Shaping a nanobody against an alcohol dehydrogenase-like domain

A methionine on one of the target's loops sits at a busy spot in this site: the starting nanobody packs against it and also forms a hydrogen bond to its backbone. The target is an alcohol dehydrogenase-like N-terminal domain-containing protein from Pseudomonadota, possibly just one domain of it. Every structure and outcome here is a computed prediction, and none has been confirmed by experiment.

Target sequence: MKTSRQIRSLITEEAKLELSIQEHEVPDPKDDEVLIKVEASPINPSDLGLLLGPADVSTMESNGEVVTMDVPQSLLRSVGARIGKSLPVGNEGSGTVVEAGKDAEHLIGKMVGLAGGSMYSEYRCVKANACLKMNEGTSAADAASCFVNPLTALGW

Starting nanobody, 126 residues: QVQLVESGGGLVQAGDSLRLSCAASGRNVSNLVIAWFRQAPGKEREFVAAIDWGRDPTYYADSVRGRFTISKDNAKNTVNLRMNSLKSEDTAIYYCAAIPPILLFLIPQPRFYAYWGQGTQVTVSS

Backbone model:
Amino acid sequence: MKTSRQIRSLITEEAKLELSIQEHEVPDPKDDEVLIKVEASPINPSDLGLLLGPADVSTMESNGEVVTMDVPQSLLRSVGARIGKSLPVGNEGSGTVVEAGKDAEHLIGKMVGLAGGSMYSEYRCVKANACLKMNEGTSAADAASCFVNPLTALGW
Amino acid sequence: QVQLVESGGGLVQAGDSLRLSCAASGRNVSNLVIAWFRQAPGKEREFVAAIDWGRDPTYYADSVRGRFTISKDNAKNTVNLRMNSLKSEDTAIYYCAAIPPILLFLIPQPRFYAYWGQGTQVTVSS
Repeated sequence: MKTSRQIRSLITEEAKLELSIQEHEVPDPKDDEVLIKVEASPINPSDLGLLLGPADVSTMESNGEVVTMDVPQSLLRSVGARIGKSLPVGNEGSGTVVEAGKDAEHLIGKMVGLAGGSMYSEYRCVKANACLKMNEGTSAADAASCFVNPLTALGW
Repeated sequence: QVQLVESGGGLVQAGDSLRLSCAASGRNVSNLVIAWFRQAPGKEREFVAAIDWGRDPTYYADSVRGRFTISKDNAKNTVNLRMNSLKSEDTAIYYCAAIPPILLFLIPQPRFYAYWGQGTQVTVSS
């Protein structure tokens, strides 16, 4: 088990969008899984859509733990499926495999790319077959660009 | 609610130094990243420098790295931009802006800043 931080976006019934960093535990990899230390994630338009939804950025406030923005009431119904759900963000990313199950040990130490979501996180535990293996010496930024536009997220 | 007021602009000669100040007031201002942007005539607003008020990391655009220094003064609730070795291409209106740290990866993009000052003119003559 590892403690991992990730960005979460929540739209409330009170028509607020709340951004926070949440800690969660990532399990040890099963036989066919790998644990990835995430090093880079691009910023896609769809990532901004998940992160900010239809919120009005000009209404942004922060208390140091949570950032809150207003969601216009006229747009709240269009995001109704999201209300009450704390969503992770980041469609794609890259990083180094730091642990692996017995069927994936050949990936330990390799740089891999992933398009499985929740990539604005410190660690991800995923099926080995969901990873794209990169050549040795590939940077995390280069590996991330293999999936989408090479925008790079700032670190956490 | 955060209010930002810039000061310290003026006319200087190439090679001179100038110090800009951003006075920040309001609730929870110490939980923000404070950034300087600038806008030259006919150009888009561009990122210059930023400081995370609570954690102290600083960030600089490549065009100003090594010449400009951003700093904070907690006693005065100000963020300062010391601009050394000024060039004619530094001529612009300089704006102070604020963004929460969770959005730090969006720092160069002015559209994600909720709080802006009214700007202060810096003119560098050759």

Residues are numbered sequentially along each chain, without an antibody numbering scheme. The methionine is the target's Met60, and around it lie largely hydrophobic strands, helices and loops. The nanobody meets them mainly through its third binding loop, CDR3, with Pro100, a greasy run from Ile102 to Leu106, Phe112 and Tyr115. Every substitution below is in the nanobody, and each candidate is built on the best design so far.

1. The predicted interface for Leu32→Gly/Arg111→Lys is far worse than that of the starting design. Leu32, in CDR1, has no consistent target contact, and Arg111, in CDR3, only grazes the target's Leu48 and Val57. Yet the variant has no reliable bound position. The contacts don't explain this, though glycine may loosen the nanobody's own loops.

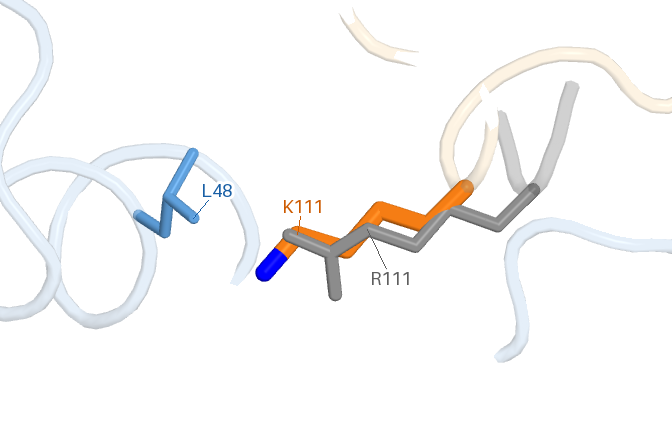
Arg111→Lys near the target's Leu48, with the old side chain in gray, the new one in orange and target residues in blue. Throughout, dashed lines are the polar contacts of just the one model drawn; only those that persist from model to model count as bonds in the text.

2. Leu106→Met is computed to be highly detrimental. In CDR3, Leu106 rests against the target's Ile43, and with methionine there the nanobody cannot be placed with confidence. Both side chains are hydrophobic, so the spot may prefer leucine's compact, branched shape to a longer, more flexible chain.

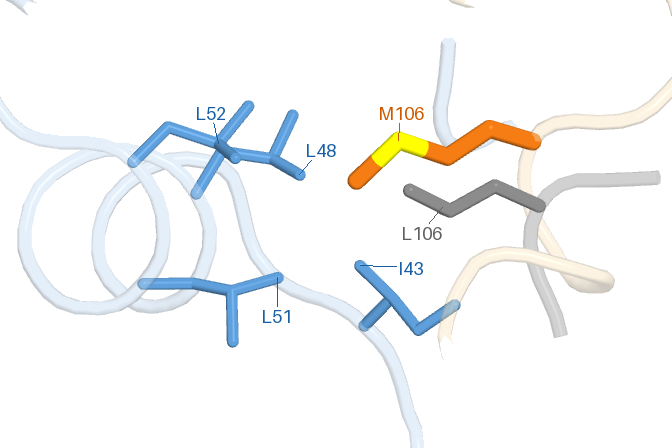
Leu106→Met with the target's Ile43, Leu48, Leu51 and Leu52.

3. The Leu103→Phe/Phe105→Val variant is dropped, as it is predicted to bind far worse. Leu103 lies against the target's Leu19 and Met60, while Phe105 covers Ile43, Leu51 and Tyr120. No dependable complex emerges afterward. The new ring could crowd one spot, or the short valine could fail to fill the other.

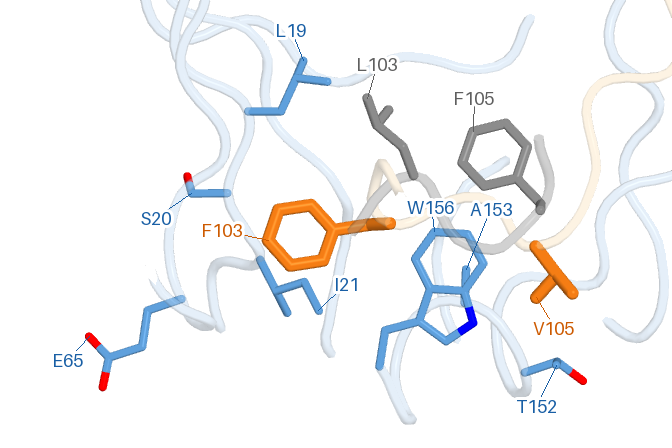
Leu103→Phe/Phe105→Val among target residues including Leu19, Ile21, Ala153 and Trp156.

4. With Leu103→Met/Phe112→Tyr, predicted binding goes down. Phe112, later in CDR3, sits on the target's helical Leu48 and Leu52, which offer no side-chain partner for a tyrosine hydroxyl. Methionine, meanwhile, removes the branching that Leu103 presents to the target's Leu19 and Met60. The binding geometry becomes uncertain, and either change could be responsible.

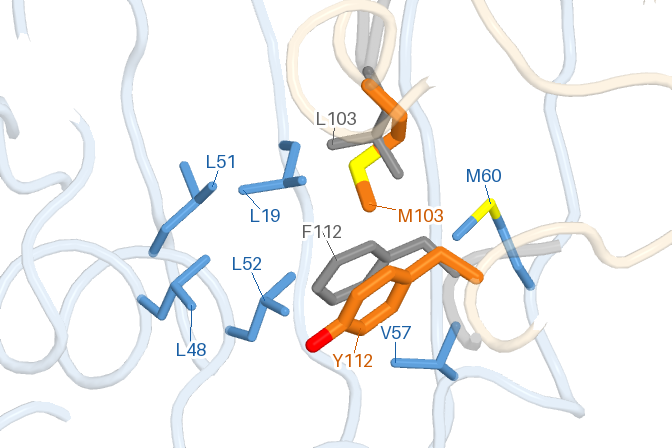
Leu103→Met/Phe112→Tyr with the target's Leu19, Leu48, Leu52 and Met60.

5. In terms of modelled binding, Pro101→Ala is a large step backward. Pro101 makes no lasting contact with the target, yet the alanine variant has no well-defined place on it. The contacts offer no explanation. The position lies between two CDR3 residues that do touch the target, so the effect may be indirect.

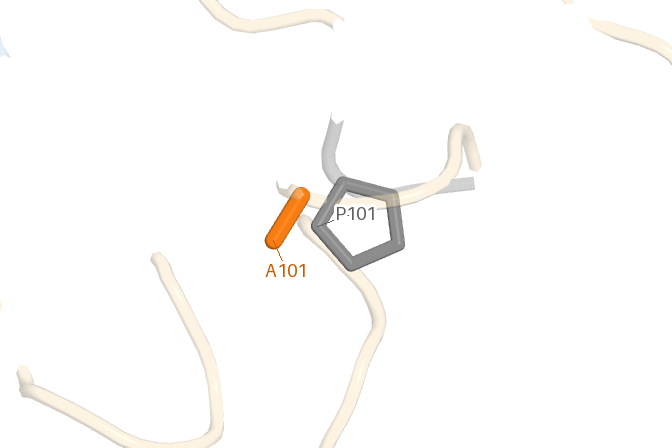
Ile102's neighbour Pro101→Ala, with no target residue close enough to be drawn.

6. For Ile102→Val, predicted binding deteriorates sharply. The nanobody's Ile102 nestles among the target's Ile7, Leu19, Ser20, Ile21 and Val67, all on strands. Valine is just one carbon smaller, but no convincing complex remains. This suggests a hydrophobic pocket that needs isoleucine's full reach.

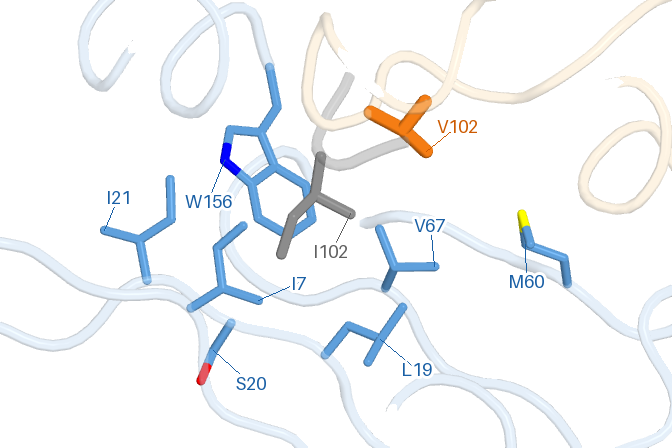
Ile102→Val with target residues including Ile7, Leu19, Ser20, Ile21 and Val67.

7. The interface for Leu103→Lys is expected to be far worse than that of the best design so far, still the starting one. Lysine brings a positive charge where leucine packs against the target's Leu19 and Met60, and the nanobody's placement becomes unreliable. Stripping water from a charge with no opposite charge to meet it is costly, which probably accounts for the loss.

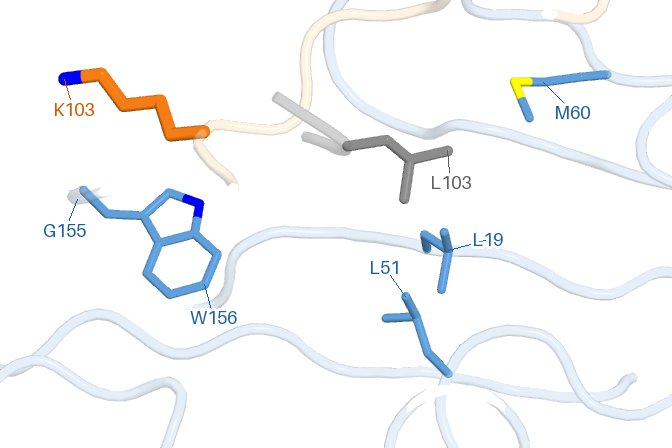
Leu103→Lys laid onto the earlier design's pose, near the target's Leu19, Leu51 and Met60.

8. Ile102→Arg/Tyr115→Lys comes out as strongly detrimental in the prediction. A long, charged arginine replaces the isoleucine in the target's strand pocket, and lysine replaces the CDR3 tyrosine that hydrogen-bonds to the backbone of the target's Met60. The variant finds no trustworthy fit. Arginine looks ill suited to so oily a pocket, but the two effects cannot be separated.

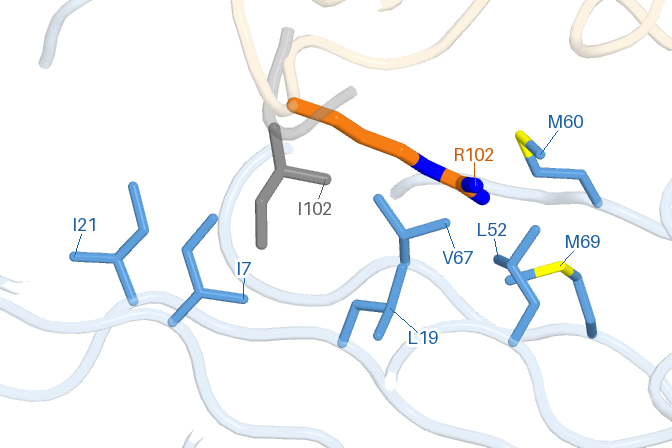
Ile102→Arg laid onto the earlier design's pose, among target residues including Ile7, Leu19, Ile21 and Val67.

9. The Pro100→Ser/Ile102→Tyr variant is set aside, with much weaker predicted binding. Pro100 tucks against the target's Met60, Ser62 and Val67, and serine offers less nonpolar surface there. Tyrosine may also be too bulky for the pocket that holds Ile102. With both changes, no clear binding arrangement is left to inspect.

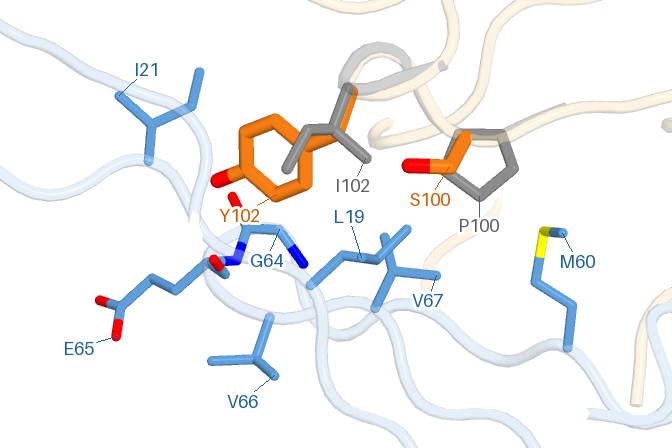
Pro100→Ser/Ile102→Tyr laid onto the earlier design's pose, near the target's Leu19, Ile21, Met60 and Val67.

10. With Asn28→Leu/Phe112→Leu, computed binding falls. Asn28, in CDR1, only brushes the target's polar Ser62 and Asn63, an unlikely home for leucine. At position 112, leucine stays hydrophobic but gives up the flat ring covering the target's Leu48 and Leu52. The complex is too uncertain to show which matters more.

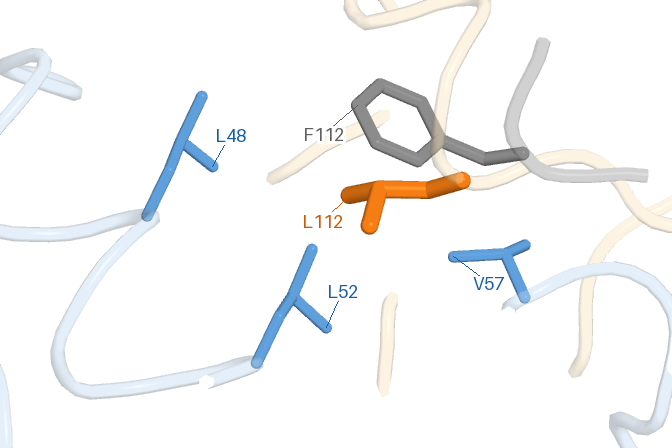
Phe112→Leu beside the target's Leu48, Leu52 and Val57.

11. For predicted binding, Ile102→Val/Phe105→Trp is a long step back from the best design so far. It shortens the side chain in the target's strand pocket and enlarges the ring against Ile43, Leu51 and Tyr120, leaving no credible bound position. Valine alone already does comparable damage in candidate 6, so this says little about tryptophan.

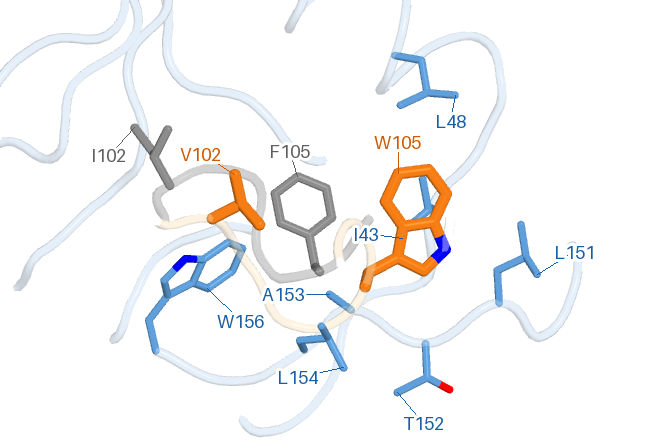
Ile102→Val/Phe105→Trp laid onto the earlier design's pose, near target residues including Ile43, Leu48, Leu154 and Trp156.

12. For Leu104→Ile/Phe105→Met, modelled binding improves. Leu104 packs against the target's Leu154, whereas Ile104 has no consistent contact in this candidate. Met105 keeps the target's Ile43 and Tyr120 but lets go of Leu51, which the nanobody's Leu103 now picks up. A slimmer, more flexible side chain at 105 may let the loop settle more closely, although neither substitution is tested alone. Both are carried forward as the best design so far.

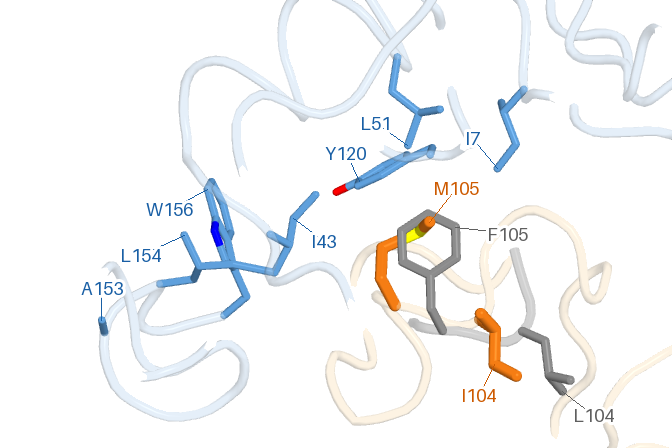
Leu104→Ile/Phe105→Met among target residues including Ile43, Leu51, Tyr120 and Leu154.

13. The predicted interface for Pro100→Leu/Phe112→Arg is far poorer than that of candidate 12. Leucine replaces the compact ring beside the target's Met60, Ser62 and Val67, and arginine brings a charge to its Leu48 and Leu52. The nanobody no longer docks convincingly. Crowding at the first spot and a chemical mismatch at the second are both plausible.

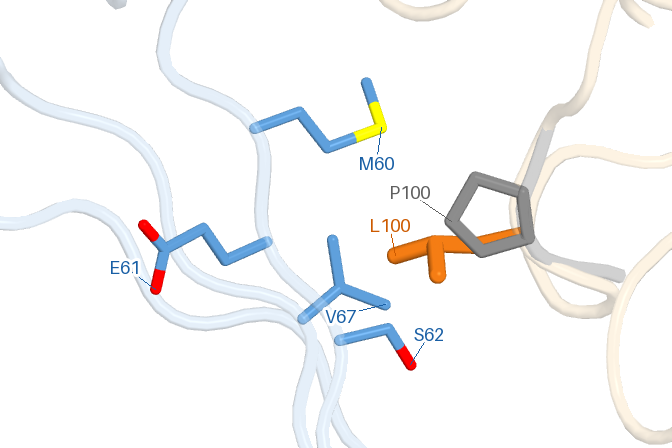
Pro100→Leu laid onto the earlier design's pose, beside the target's Met60, Glu61, Ser62 and Val67.

14. Arg111→Lys/Tyr115→His is computed to be roughly inconsequential. Lys111 skims the target's Val57, much as arginine skims Leu48 and Val57. His115 loses tyrosine's hydrogen bond to the backbone of the target's Met60 and touches that residue only lightly, so the bond seems dispensable. Lysine's tolerance here also points toward Leu32→Gly as the trouble in candidate 1, though the surrounding sequence differs. Neither substitution is kept.

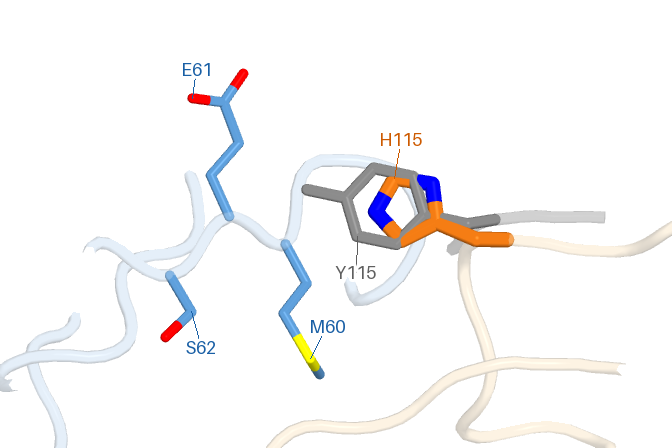
Tyr115→His near the target's Met60, Glu61 and Ser62.

15. The Phe112→Trp variant is discarded, since it is expected to bind far worse. With a double ring in place of the phenyl group on the target's Leu48 and Leu52, the complex loses definition. Tryptophan may simply be too large for this spot. Tyrosine, leucine and arginine also appear here in poorer candidates, but only tryptophan is tested alone.

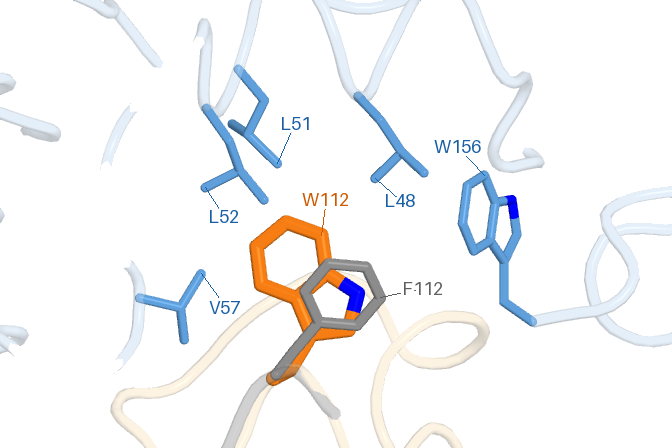
Phe112→Trp laid onto the earlier design's pose, near the target's Leu48, Leu51, Leu52 and Val57.

16. With Tyr115→Trp, predicted binding goes up. Tyrosine's hydrogen bond to the target's backbone gives way to tryptophan packing against Met60 and Glu61. The nanobody's Gln1 and Asn28 both gain hydrogen bonds to the backbone of the target's Ser62, and Leu106 firms up against Ile43, while Ala114 loses the target's Ser58. The broad ring probably covers the Met60 loop better and helps seat the neighbouring parts of the nanobody. Trp115 joins Ile104 and Met105 in the best design so far.

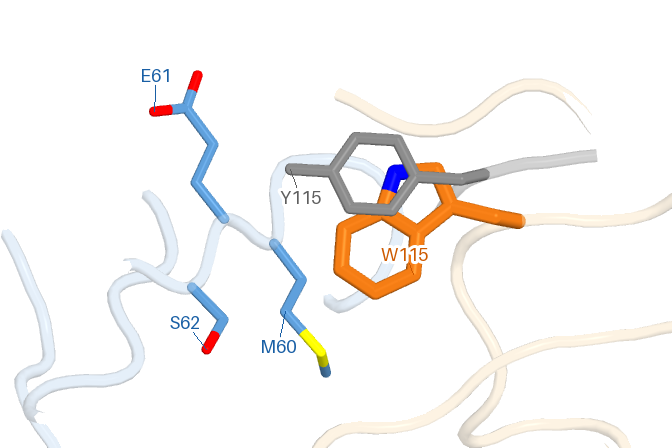
Tyr115→Trp beside the target's Met60, Glu61 and Ser62.

17. In terms of computed binding, Pro101→Met is neither a clear gain nor a clear loss. Proline by now grazes the target's Leu154, and methionine packs against it. The nanobody's Asn28 gains contact with the target's Gly64, and Arg55, in CDR2, hydrogen-bonds to the backbone of Ala153, but Trp115 slips off Glu61. These shifts may cancel. Proline stays, although its ring is evidently not required in this design: methionine's bulk may supply something alanine lacks in candidate 5.

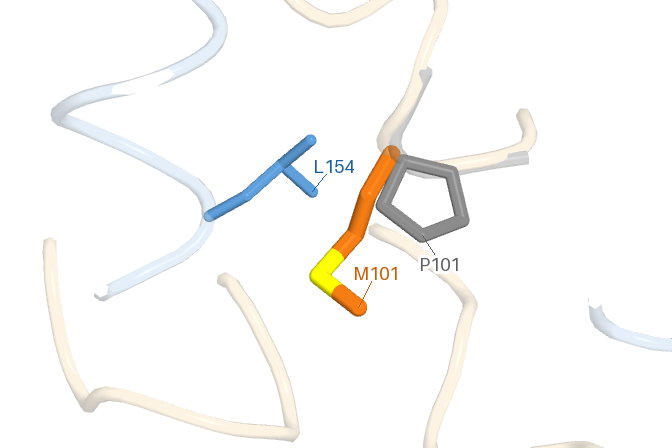
Pro101→Met next to the target's Leu154.

18. For Pro100→His, predicted binding deteriorates relative to the best design so far. Histidine keeps the contact with the target's Val67 and adds a hydrogen bond to Ser62, but gives up proline's packing against Met60. The nanobody's Gln1 and Asn28 also lose their bonds to the Ser62 backbone, and Asn28 comes away from the target's Asn63. The new bond seems to come at the expense of the wider fit along this loop, and proline is retained.

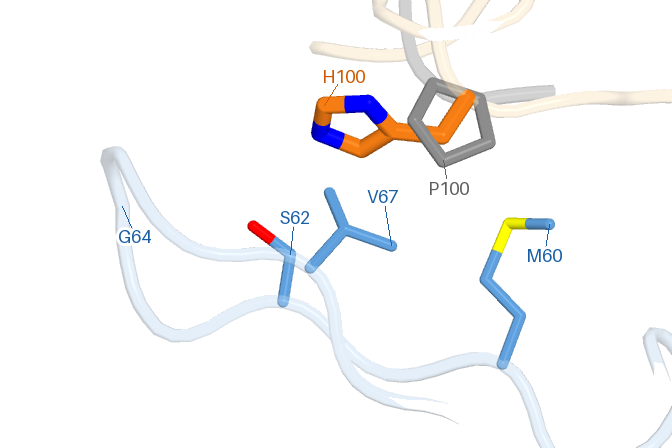
Pro100→His with the target's Met60, Ser62, Gly64 and Val67.

The best design overall is candidate 16, carrying Leu104→Ile/Phe105→Met/Tyr115→Trp. It is predicted to bind far better than the starting design, and its modelled interface is moderately confident.

Final sequence: QVQLVESGGGLVQAGDSLRLSCAASGRNVSNLVIAWFRQAPGKEREFVAAIDWGRDPTYYADSVRGRFTISKDNAKNTVNLRMNSLKSEDTAIYYCAAIPPILIMLIPQPRFYAWWGQGTQVTVSS

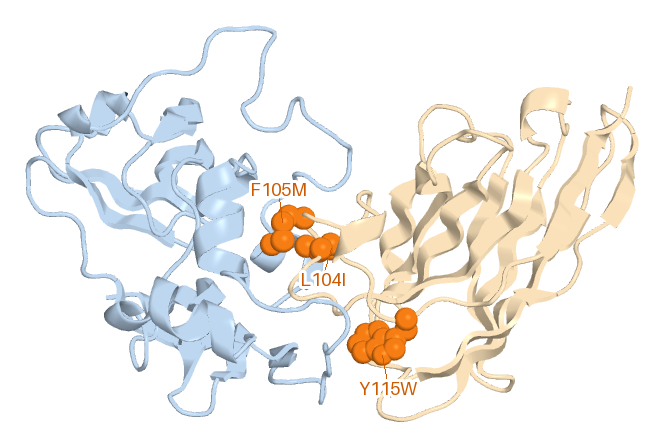
The whole final complex, with the target in pale blue, the nanobody in pale orange and the side chains that differ from the start as orange spheres.

For this target, the predictions favor a hydrophobic CDR3 with closely matched side-chain shapes. Ile102 fills the strand pocket formed by the target's Ile7, Leu19, Ser20, Ile21 and Val67, and Leu103 bridges its Leu19, Leu51 and Met60. Branched Leu106 meets the target's Ile43 and Leu48, while Phe112 lays a single ring on Leu48 and Leu52. Ile104 and flexible Met105 are favored as a pair: in the final complex both reach the target's Pro150, and Met105 also holds Ile43 and Tyr120.

Along the target's Met60 loop, the predictions favor compact Pro100 and broad Trp115, accompanied by hydrogen bonds from the nanobody's Gln1 and Asn28 to the Ser62 backbone. Position 111 appears to accept either arginine or lysine, and 101 either proline or methionine. The predictions argue against charges on the hydrophobic patches, a shorter side chain at 102, methionine at 106, tryptophan at 112, alanine at 101 and probably glycine at 32. They also warn against adding a hydrogen bond at position 100 at the cost of the contacts around it.